Scientist: How does an antibody grip a surface where aromatic and aliphatic side chains lie among charged ones? It has to cover the greasy parts without stranding polar groups away from water. The target is ribosomal protein S18-alanine N-acetyltransferase from Sphaerotilaceae.

Its sequence is MSAQFRGTRPVAAGLAAAGAAPTIRPMTVFDLDAVLSIEQRAYSFPWSRGNFIDSLASGYGAWVLETSRPAESPRPVTAEPPRLLGYYLAMPGVEELHLLNITVAPDCQGQGHGRWMLGHLQQQAVAQSAPTLWLEVRAHNLRAQALYLRCGFETVGRRKAYYPAGQGQREDALVMRKALAQAVDPAVEGSA

The starting antibody Fv is VH: EVKLVESGGGLVQPGGSLKLSCAASGITLGDYSMSWVRQTPEKRLEWVAYITDDGSETYYPDTVKGRFTISRDNAKNSLYLQMSSLRSEDTAMYYCARLKIVGKYQYTPDVWGAGTTVTVSS VL: DIQMTQSPSSLSASLGGKVTITCKASQDIFHDLAWYQHKPGKGPRLLIQYYFKRLPDIPSRFTGSGSGRDYSFSISNLEPEDIAIYYCLQYNTTDTFGGGTQLEIK

Modelled complex:
């Protein structure tokens, strides 16, 4: 899986003035038109609609990051509905979560949304008693690798020919892991 | 209910050609990457072709590369496998399979047809 | 390529019993393993993906476990409908199947 953070313009200034901070909520099948619009703009090799449908049907953790609007307003004549800013999907394992897709809308990148969604993923892992997070990243995507390193992931392996690269070619992935249960000093805990 | 139906198998001499077809119902095939998988007489399963949902990328193992061509017609909800320069080791039951995503670009077949038999013999 | 060694190649068991099938990979596959059931005249059926995760409508008597290179698949409370060939599939790299296990029930 890959997170690609590139080529960002700020969200329109009018949206920033309009409401509360963005929120993360569960993805549903009703989000898929907006999700696919972002996916197709964000990647050279986007997931298909069927891939998202299968992920939801399989019980993967799927979340959207969207703008909020004030609940107190009457229906405004020109009000915009909540905008999708990004999304992520993670597959649960025994005591682990595997991040499959994390995506920030290209025009909304550079605003910390990716880091925010990674923090939410970590909260989900803690809530599920899953002390390990896993992901893959393109071997040449140094920006995403640097973000994951700063977020506490470490490189633990390499998957040959994992990513499509066009013209029938494929590109390696780095496998990265984050251990949430730190074994830094368990002997210091002297309780019975 | 999702159904995949293969056809076009048969008996062919070495060096010959066949075109297999797969018709889908109960799904929009264009939403999914697809594969052909074969089962040999020894009951081994082997992947033989892969195609993306829009047909923009195809992949083959070395055993069939250059001899087999996977294609799709999403308007007809159909998948194809053109096989040429057939060899006796290509004798198998050929399955059309819909691919389920299990990683960013990792897939496993989750819906299979009942298969069509190809026999390559003198 | 990753070689998958599946054992045993065949086995026979009694109704209501339990069987275990193993697959060993030639290298670490990071839990990227699936299990399939194949009956004559039908296409294979995906039972388990990501080493342990049953697909919808797969009975809980089918279980998978393992890590690293070593994976197991078990069927408990065997029923007559369980007569089939079972395959593992690794998808860490280019997909490769195990050699299969024929299950018979006495």
């Amino acid at each position: 899986m890959s997170a690609q953070f590139r080529g960002t313009r700020p969200v329109a200034a009018g949206l920033a003035a309009a409401g509360a901070a963005p929120t993360i909520r569960p993805m549903t099948v009703f989000d898929l038109d907006a999700v696919l619009s972002i996916e197709q703009r964000a990647y050279s090799f986007p997931w298909s609609r069927g891939n998202f449908i299968d992920s939801l049907a399989s019980g993967y953790g799927a979340w959207v990051l969207e703008t909020s609007r004030p609940a107190e307003s009457p229906r405004p004549v020109t009000a915009e509905p909540p905008r999708l800013l990004g999304y992520y999907l993670a597959m649960p394992g025994v005591e682990e979560l595997h991040l499959l897709n994390i995506t920030v809308a290209p025009d909304c990148q550079g605003q910390g949304h990716g880091r925010w969604m990674l923090g939410h993923l970590q909260q989900q892992a803690v809530a599920q008693s899953a002390p390990t997070l896993w992901l893959e990243v393109r071997a040449h995507n140094l920006r995403a690798q640097a973000l994951y390193l700063r977020c506490g992931f470490e490189t633990v392996g390499r998957r040959k020919a994992y990513y499509p690269a066009g013209q029938g070619q494929r590109e390696d992935a780095l496998v990265m892991r984050k251990a949430l249960a730190q074994a830094v000093d368990p002997a210091v805990e002297g309780s019975a | 209910e999702v159904k995949l139906v293969e056809s076009g198998g048969g008996l062919v001499q070495p060096g010959g050609s066949l075109k297999l077809s797969c018709a889908a119902s109960g799904i929009t095939l264009g939403d999914y990457s697809m594969s052909w998988v074969r089962q040999t007489p020894e009951k081994r399963l082997e992947w033989v072709a892969y195609i993306t949902d829009d047909g923009s990328e195809t992949y083959y193992p070395d055993t069939v590369k250059g001899r087999f061509t996977i294609s799709r017609d999403n308007a007809k909800n159909s998948l194809y496998l053109q096989m040429s320069s057939l060899r006796s080791e290509d004798t198998a039951m050929y399955y059309c399979a819909r691919l389920k995503i299990v990683g960013k670009y990792q897939y496993t077949p989750d819906v299979w047809g009942a298969g069509t038999t190809v026999t390559v013999s003198s | 390529d990753i070689q998958m060694t599946q054992s045993p190649s065949s086995l026979s068991a009694s109704l209501g019993g339990k069987v275990t099938i193993t697959c060993k990979a030639s290298q670490d596959i990071f839990h990227d393993l699936a299990w399939y059931q194949h009956k004559p005249g039908k296409g294979p059926r995906l039972l388990i993906q990501y080493y342990f995760k049953r697909l919808p409508d797969i009975p809980s008597r089918f279980t998978g476990s393992g890590s690293g290179r070593d994976y197991s698949f078990s069927i408990s409370n065997l029923e007559p409908e369980d007569i089939a060939i079972y395959y593992c599939l690794q998808y860490n790299t280019t997909d490769t199947f195990g050699g299969g296990t024929q299950l018979e029930i006495k």

Colleague: All structures and binding effects here are computed estimates, untested by experiment. HC and LC mark heavy and light chain residues, numbered sequentially along each chain; unmarked residues are the target's.

Scientist: The first step changes HC valine 102 and HC tyrosine 107 to leucine, both in CDR-H3. What happens?

Colleague: Predicted binding is about unchanged, so the start remains the working design. Before and after, HC 102 only grazes Tyr60, Met91 and Leu100, and HC 107 grazes Asn51.

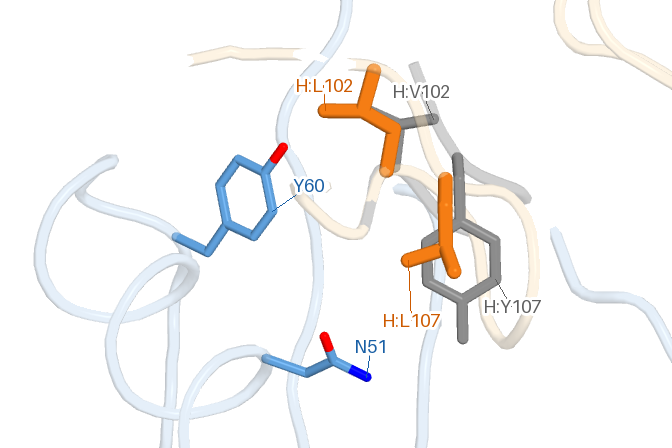
HC valine 102 and HC tyrosine 107 to leucine near Asn51 and Tyr60, with old side chains gray, new ones orange and target residues blue. In every panel, a dashed line is a polar contact in that particular model; the description keeps to bonds found in a majority of the models.

Scientist: What about HC lysine 104 to leucine in CDR-H3, with LC phenylalanine 30 to tyrosine in CDR-L1?

Colleague: The modelled interface deteriorates. HC Leu104 keeps the backbone hydrogen bonds to Trp47 and Tyr162 but cannot replace lysine's salt bridge to Glu39. That loss may outweigh the new contact between LC Tyr30 and Arg159.

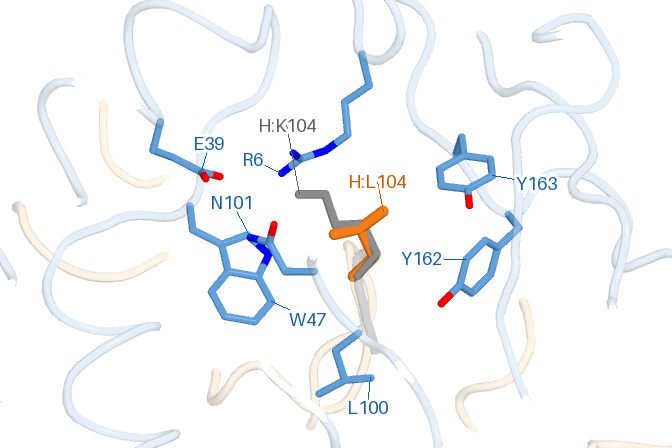
HC lysine 104 to leucine, with Glu39, Trp47 and Tyr162.

Scientist: And HC aspartate 31 to glutamine in CDR-H1, with HC lysine 100 to valine in CDR-H3?

Colleague: The pair is predicted to be harmless, but isn't kept. HC Gln31 retains the backbone bond to Ser48 while losing Arg49 and Gly50. HC Val100 gives up the Ser58 hydrogen bond and hardly reaches Asp54. These contacts seem dispensable.

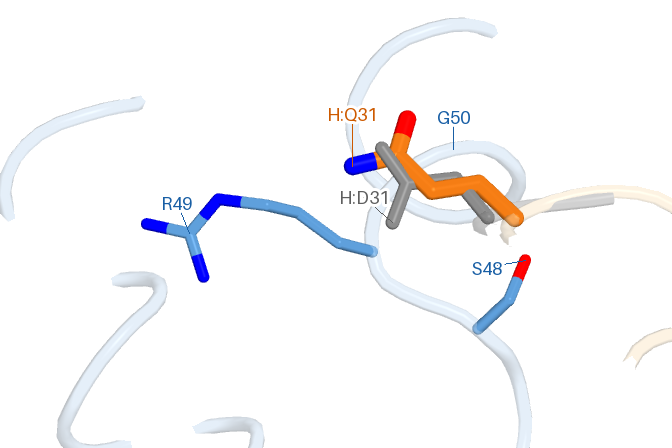
HC aspartate 31 to glutamine, with Ser48, Arg49 and Gly50.

Scientist: Within CDR-H3, how about HC isoleucine 101 to proline and HC glutamine 106 to leucine?

Colleague: That is expected to reduce affinity. HC Pro101 trades contact with Trp47 for Asp54, probably a poorer partner for a nonpolar ring. HC Leu106 still lies against Tyr162 but loses glutamine's hydrogen bond to it.

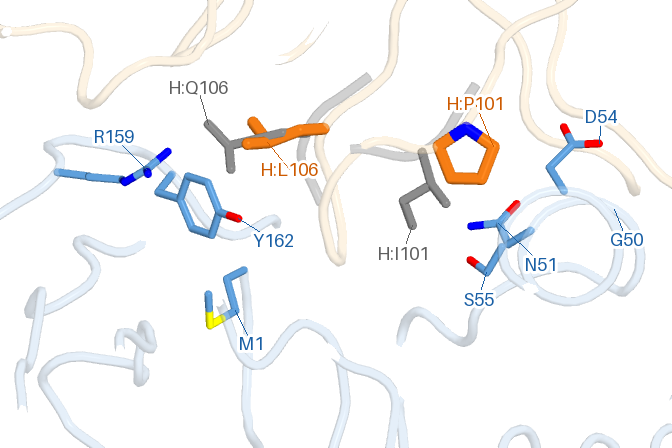
HC isoleucine 101 to proline and HC glutamine 106 to leucine, with Asn51, Asp54 and Tyr162.

Scientist: What of HC lysine 104 to tyrosine, with LC tyrosine 50 to phenylalanine in CDR-L2?

Colleague: Predicted binding is reduced. HC Tyr104 meets Arg6, Tyr43, Trp47 and Asn101, but the Glu39 salt bridge and the backbone bond to Tyr162 disappear. Lacking a hydroxyl, LC Phe50 loses hydrogen bonds to Glu96 and His98. Either mutation could be responsible.

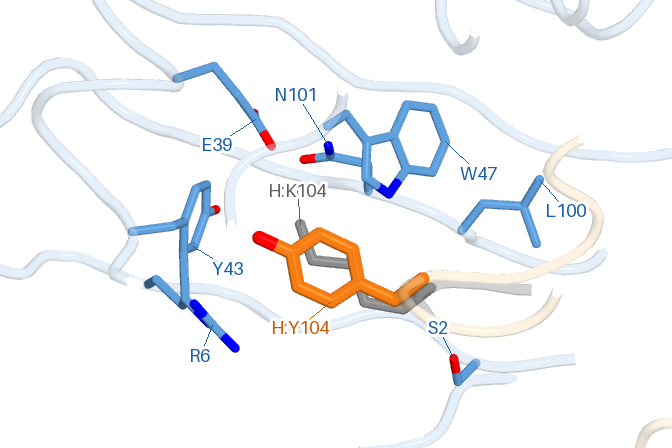
HC lysine 104 to tyrosine, with Arg6, Glu39, Tyr43 and Trp47.

Scientist: And HC lysine 104 to leucine with HC glutamine 106 to isoleucine?

Colleague: This step is predicted to be harmful. Both new side chains touch aromatic rings, but HC 104 loses its salt bridge and both backbone bonds, and HC 106 its bond to Tyr162. Greasy contact apparently doesn't repay those losses.

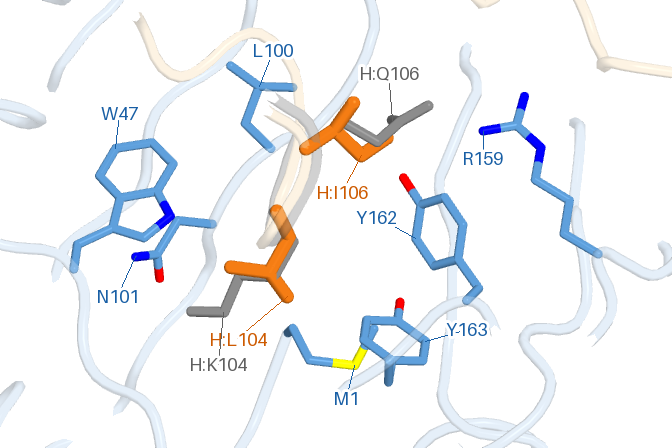
HC lysine 104 to leucine and HC glutamine 106 to isoleucine, with Trp47, Tyr162 and Tyr163.

Scientist: What follows from HC isoleucine 101 to valine and HC tyrosine 105 to phenylalanine, also in CDR-H3?

Colleague: The modelled interface deteriorates. HC Val101 still touches Trp47 and Asn51, and HC Phe105 stays against Phe45, Tyr163 and Pro164. However, the hydroxyl's bond to the Phe45 backbone goes, as does the HC Lys104 backbone bond to Tyr162, with no new contact to compensate.

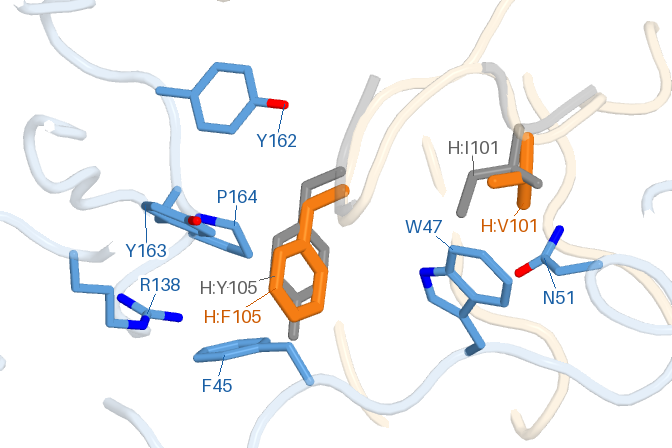
HC isoleucine 101 to valine and HC tyrosine 105 to phenylalanine, with Phe45, Trp47 and Asn51.

Scientist: And HC glycine 103 to leucine in that loop, with HC tyrosine 105 to phenylalanine?

Colleague: The modelled interface improves, and this becomes the working design. Where glycine scarcely reached the target, HC Leu103 nestles against His98, Leu100 and Tyr162. HC Phe105 again loses the Phe45 bond but gains a backbone bond to Tyr162, while HC Gln106 loses its bond to that residue. HC Val102 gains a backbone bond to Tyr60, and HC Asp110 no longer sits near the like-charged Asp54. Since the previous step shares the phenylalanine, leucine filling empty space is the likelier cause, though it isn't tested alone.

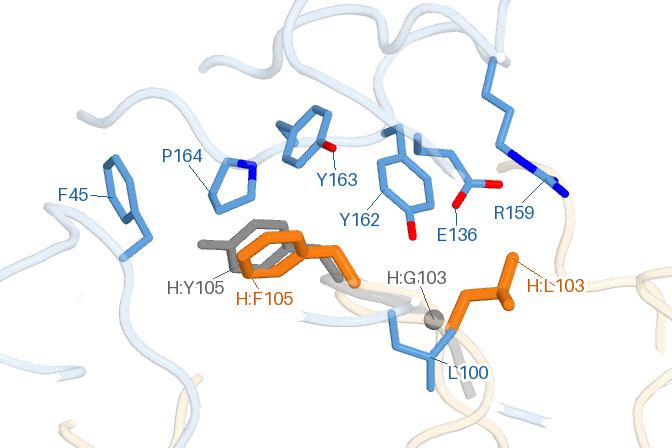
HC glycine 103 to leucine and HC tyrosine 105 to phenylalanine, with Phe45, Leu100 and Tyr162.

Scientist: What about LC phenylalanine 30 to methionine, with LC lysine 53 to arginine in CDR-L2?

Colleague: They are expected to enhance affinity, and both join the working design. Phenylalanine only brushed Arg159, whereas LC Met30 rests against Arg159 and Val175, perhaps because a flexible chain fits better than a rigid ring. LC Arg53 keeps the Met91 contact but loses a bond to the Pro92 backbone. Their contributions can't be separated.

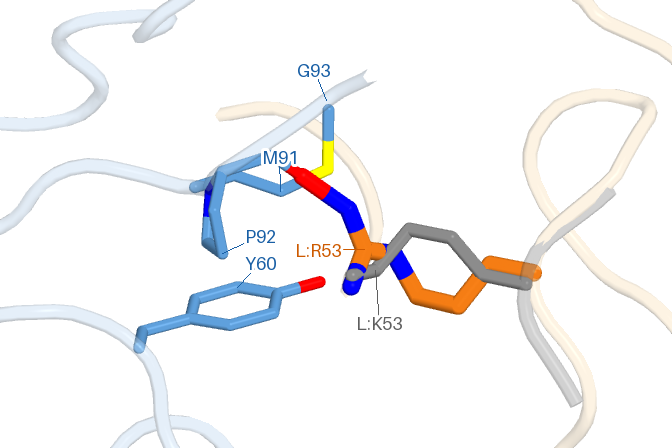
LC lysine 53 to arginine, with Tyr60, Met91 and Pro92.

Scientist: On this background, what do HC isoleucine 101 to proline and HC glutamine 106 to leucine do?

Colleague: Predicted binding is sharply reduced. HC 101 still touches Trp47 and Asn51, and HC 106 still touches Tyr162, so the contacts don't explain the drop.

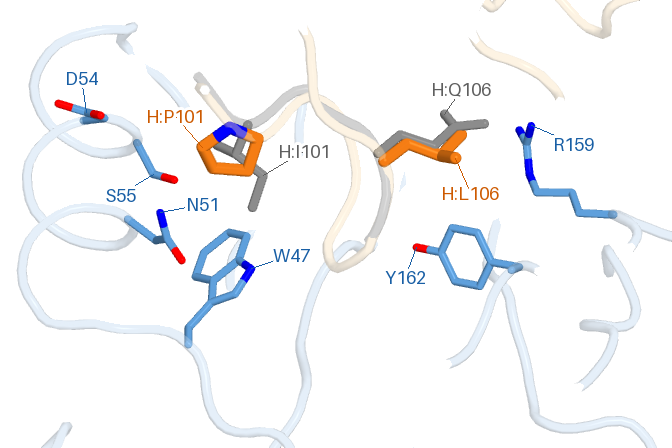
HC isoleucine 101 to proline and HC glutamine 106 to leucine, with Trp47, Asn51 and Tyr162.

Scientist: And HC tyrosine 32 to leucine in CDR-H1, with HC leucine 103 to glutamate?

Colleague: That is predicted to be very harmful. Beforehand, HC Tyr32 touches Gly50, and HC Leu103 touches Met91, His98, Leu100 and Tyr162. The mutant can't be placed reliably, so its contacts are unknown. Burying a charge among largely nonpolar neighbours is one plausible cost.

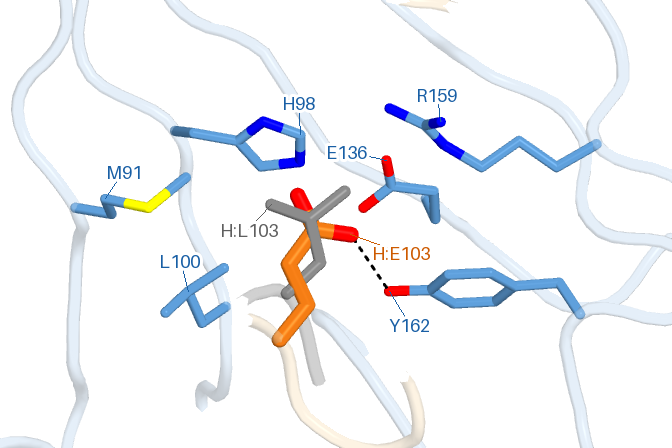
HC leucine 103 to glutamate, with Met91, His98, Leu100 and Glu136.

Scientist: How about HC isoleucine 101 to valine with HC glutamine 106 to leucine?

Colleague: Predicted binding is essentially unchanged, and the working design stays. Both positions keep their partners, although LC Met30 loses Val175. So HC Leu106 is tolerated alongside HC Val101, which implicates proline in the earlier sharp drop.

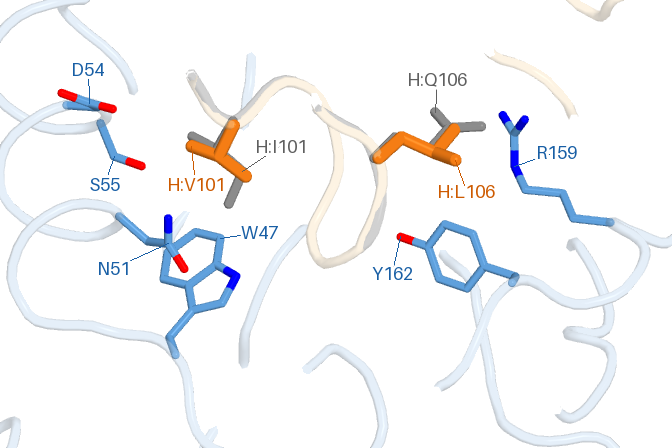
HC isoleucine 101 to valine and HC glutamine 106 to leucine, with Trp47, Asn51 and Tyr162.

Scientist: Then what of HC isoleucine 101 to proline, with LC phenylalanine 52 to glycine in CDR-L2?

Colleague: The pair is predicted to be harmless, though it isn't adopted. HC Pro101 keeps Trp47 and Asn51 and adds a backbone bond to Tyr60, while LC Gly52 loses Gly93 and only skims Val94. Proline's cost therefore seems to depend on the accompanying mutation.

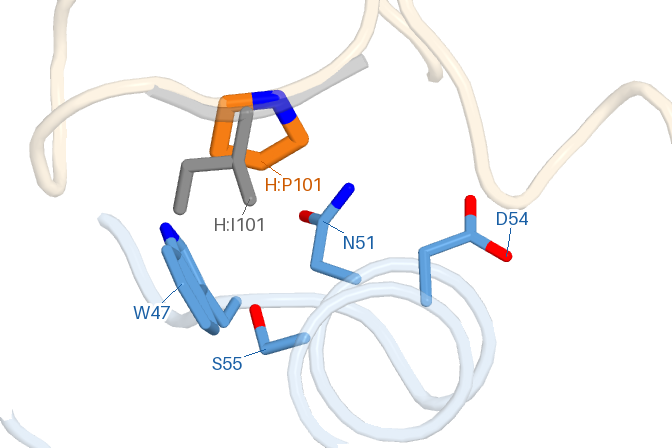
HC isoleucine 101 to proline, with Trp47, Asn51 and Asp54.

Scientist: And HC leucine 103 to tyrosine with LC methionine 30 to tyrosine?

Colleague: This is expected to reduce affinity. HC Tyr103 gains hydrogen bonds to His98 and Glu136 but leaves Tyr162, to which HC Lys104 also loses its backbone bond. LC Tyr30 holds neither Arg159 nor Val175. The new bonds apparently don't offset the lost fit.

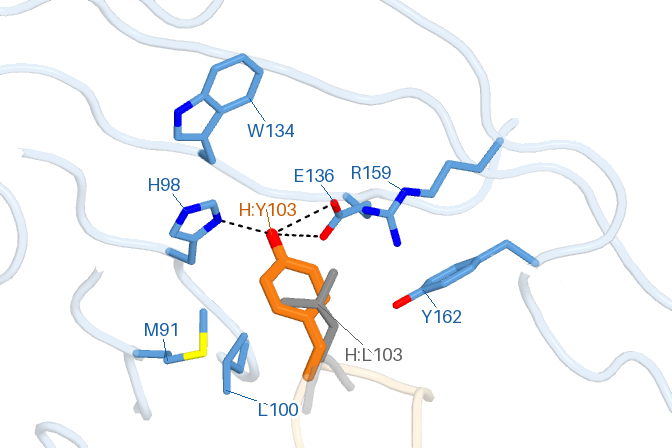
HC leucine 103 to tyrosine, with His98, Glu136 and Tyr162.

Scientist: What about HC phenylalanine 105 to proline, with LC asparagine 92 to valine in CDR-L3?

Colleague: The modelled interface deteriorates severely. HC Pro105 loses the Phe45 contact and the backbone bond to Tyr162, consistent with its lacking both an aromatic ring and an amide hydrogen. LC Val92 gives up only faint contacts with Arg159 and Lys160, while HC Tyr59 in CDR-H2 lets go of Gly168 and Arg170. Proline is the likelier cause, but isn't isolated.

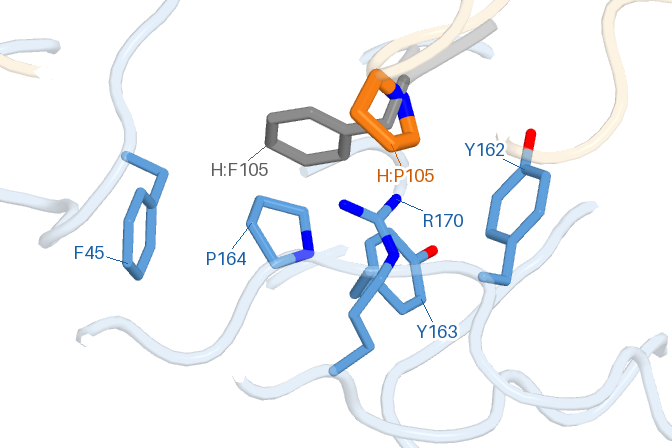
HC phenylalanine 105 to proline, with Phe45, Tyr162, Tyr163 and Pro164.

Scientist: Which design comes out best overall?

Colleague: The one carrying HC Leu103, HC Phe105, LC Met30 and LC Arg53. Its predicted binding is greatly improved over the start, and its interface is modelled with confidence.

Its sequence is VH: EVKLVESGGGLVQPGGSLKLSCAASGITLGDYSMSWVRQTPEKRLEWVAYITDDGSETYYPDTVKGRFTISRDNAKNSLYLQMSSLRSEDTAMYYCARLKIVLKFQYTPDVWGAGTTVTVSS VL: DIQMTQSPSSLSASLGGKVTITCKASQDIMHDLAWYQHKPGKGPRLLIQYYFRRLPDIPSRFTGSGSGRDYSFSISNLEPEDIAIYYCLQYNTTDTFGGGTQLEIK

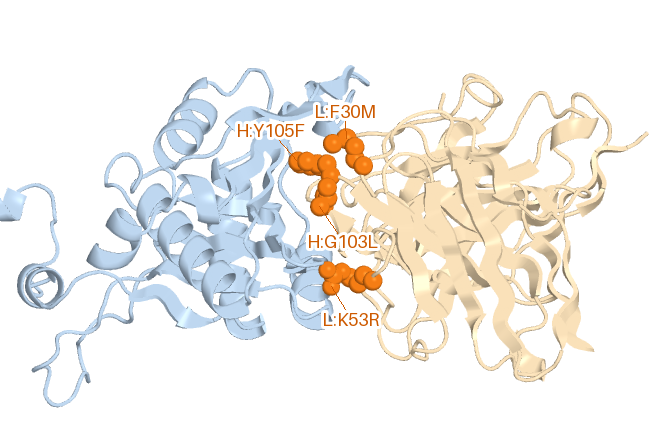
The whole final complex, with the target pale blue, the binder pale orange and mutated side chains as orange spheres.

Scientist: So what does this target want from a binder?

Colleague: The predictions favor a CDR-H3 that combines nonpolar packing with backbone hydrogen bonds. That means an aliphatic side chain at HC 101 against Trp47, leucine at HC 103 against Met91, His98, Leu100 and Tyr162, and an aromatic ring at HC 105 against Phe45, Tyr163 and Pro164. They also favor lysine at HC 104, although in the final model it has backbone bonds to Trp47 and Tyr162 and no Glu39 salt bridge.

Around that core, the favored design has flexible LC Met30 beside Val175, LC Asp32 paired with Arg159, and hydrogen bonds from LC Tyr50 to Glu96 and HC Tyr59 to Arg170. The predictions discourage glutamate or tyrosine at HC 103, leucine or tyrosine at HC 104, proline at HC 105, and HC Pro101 combined with HC Leu106. Every step pairs two mutations, so each single-position preference remains an inference.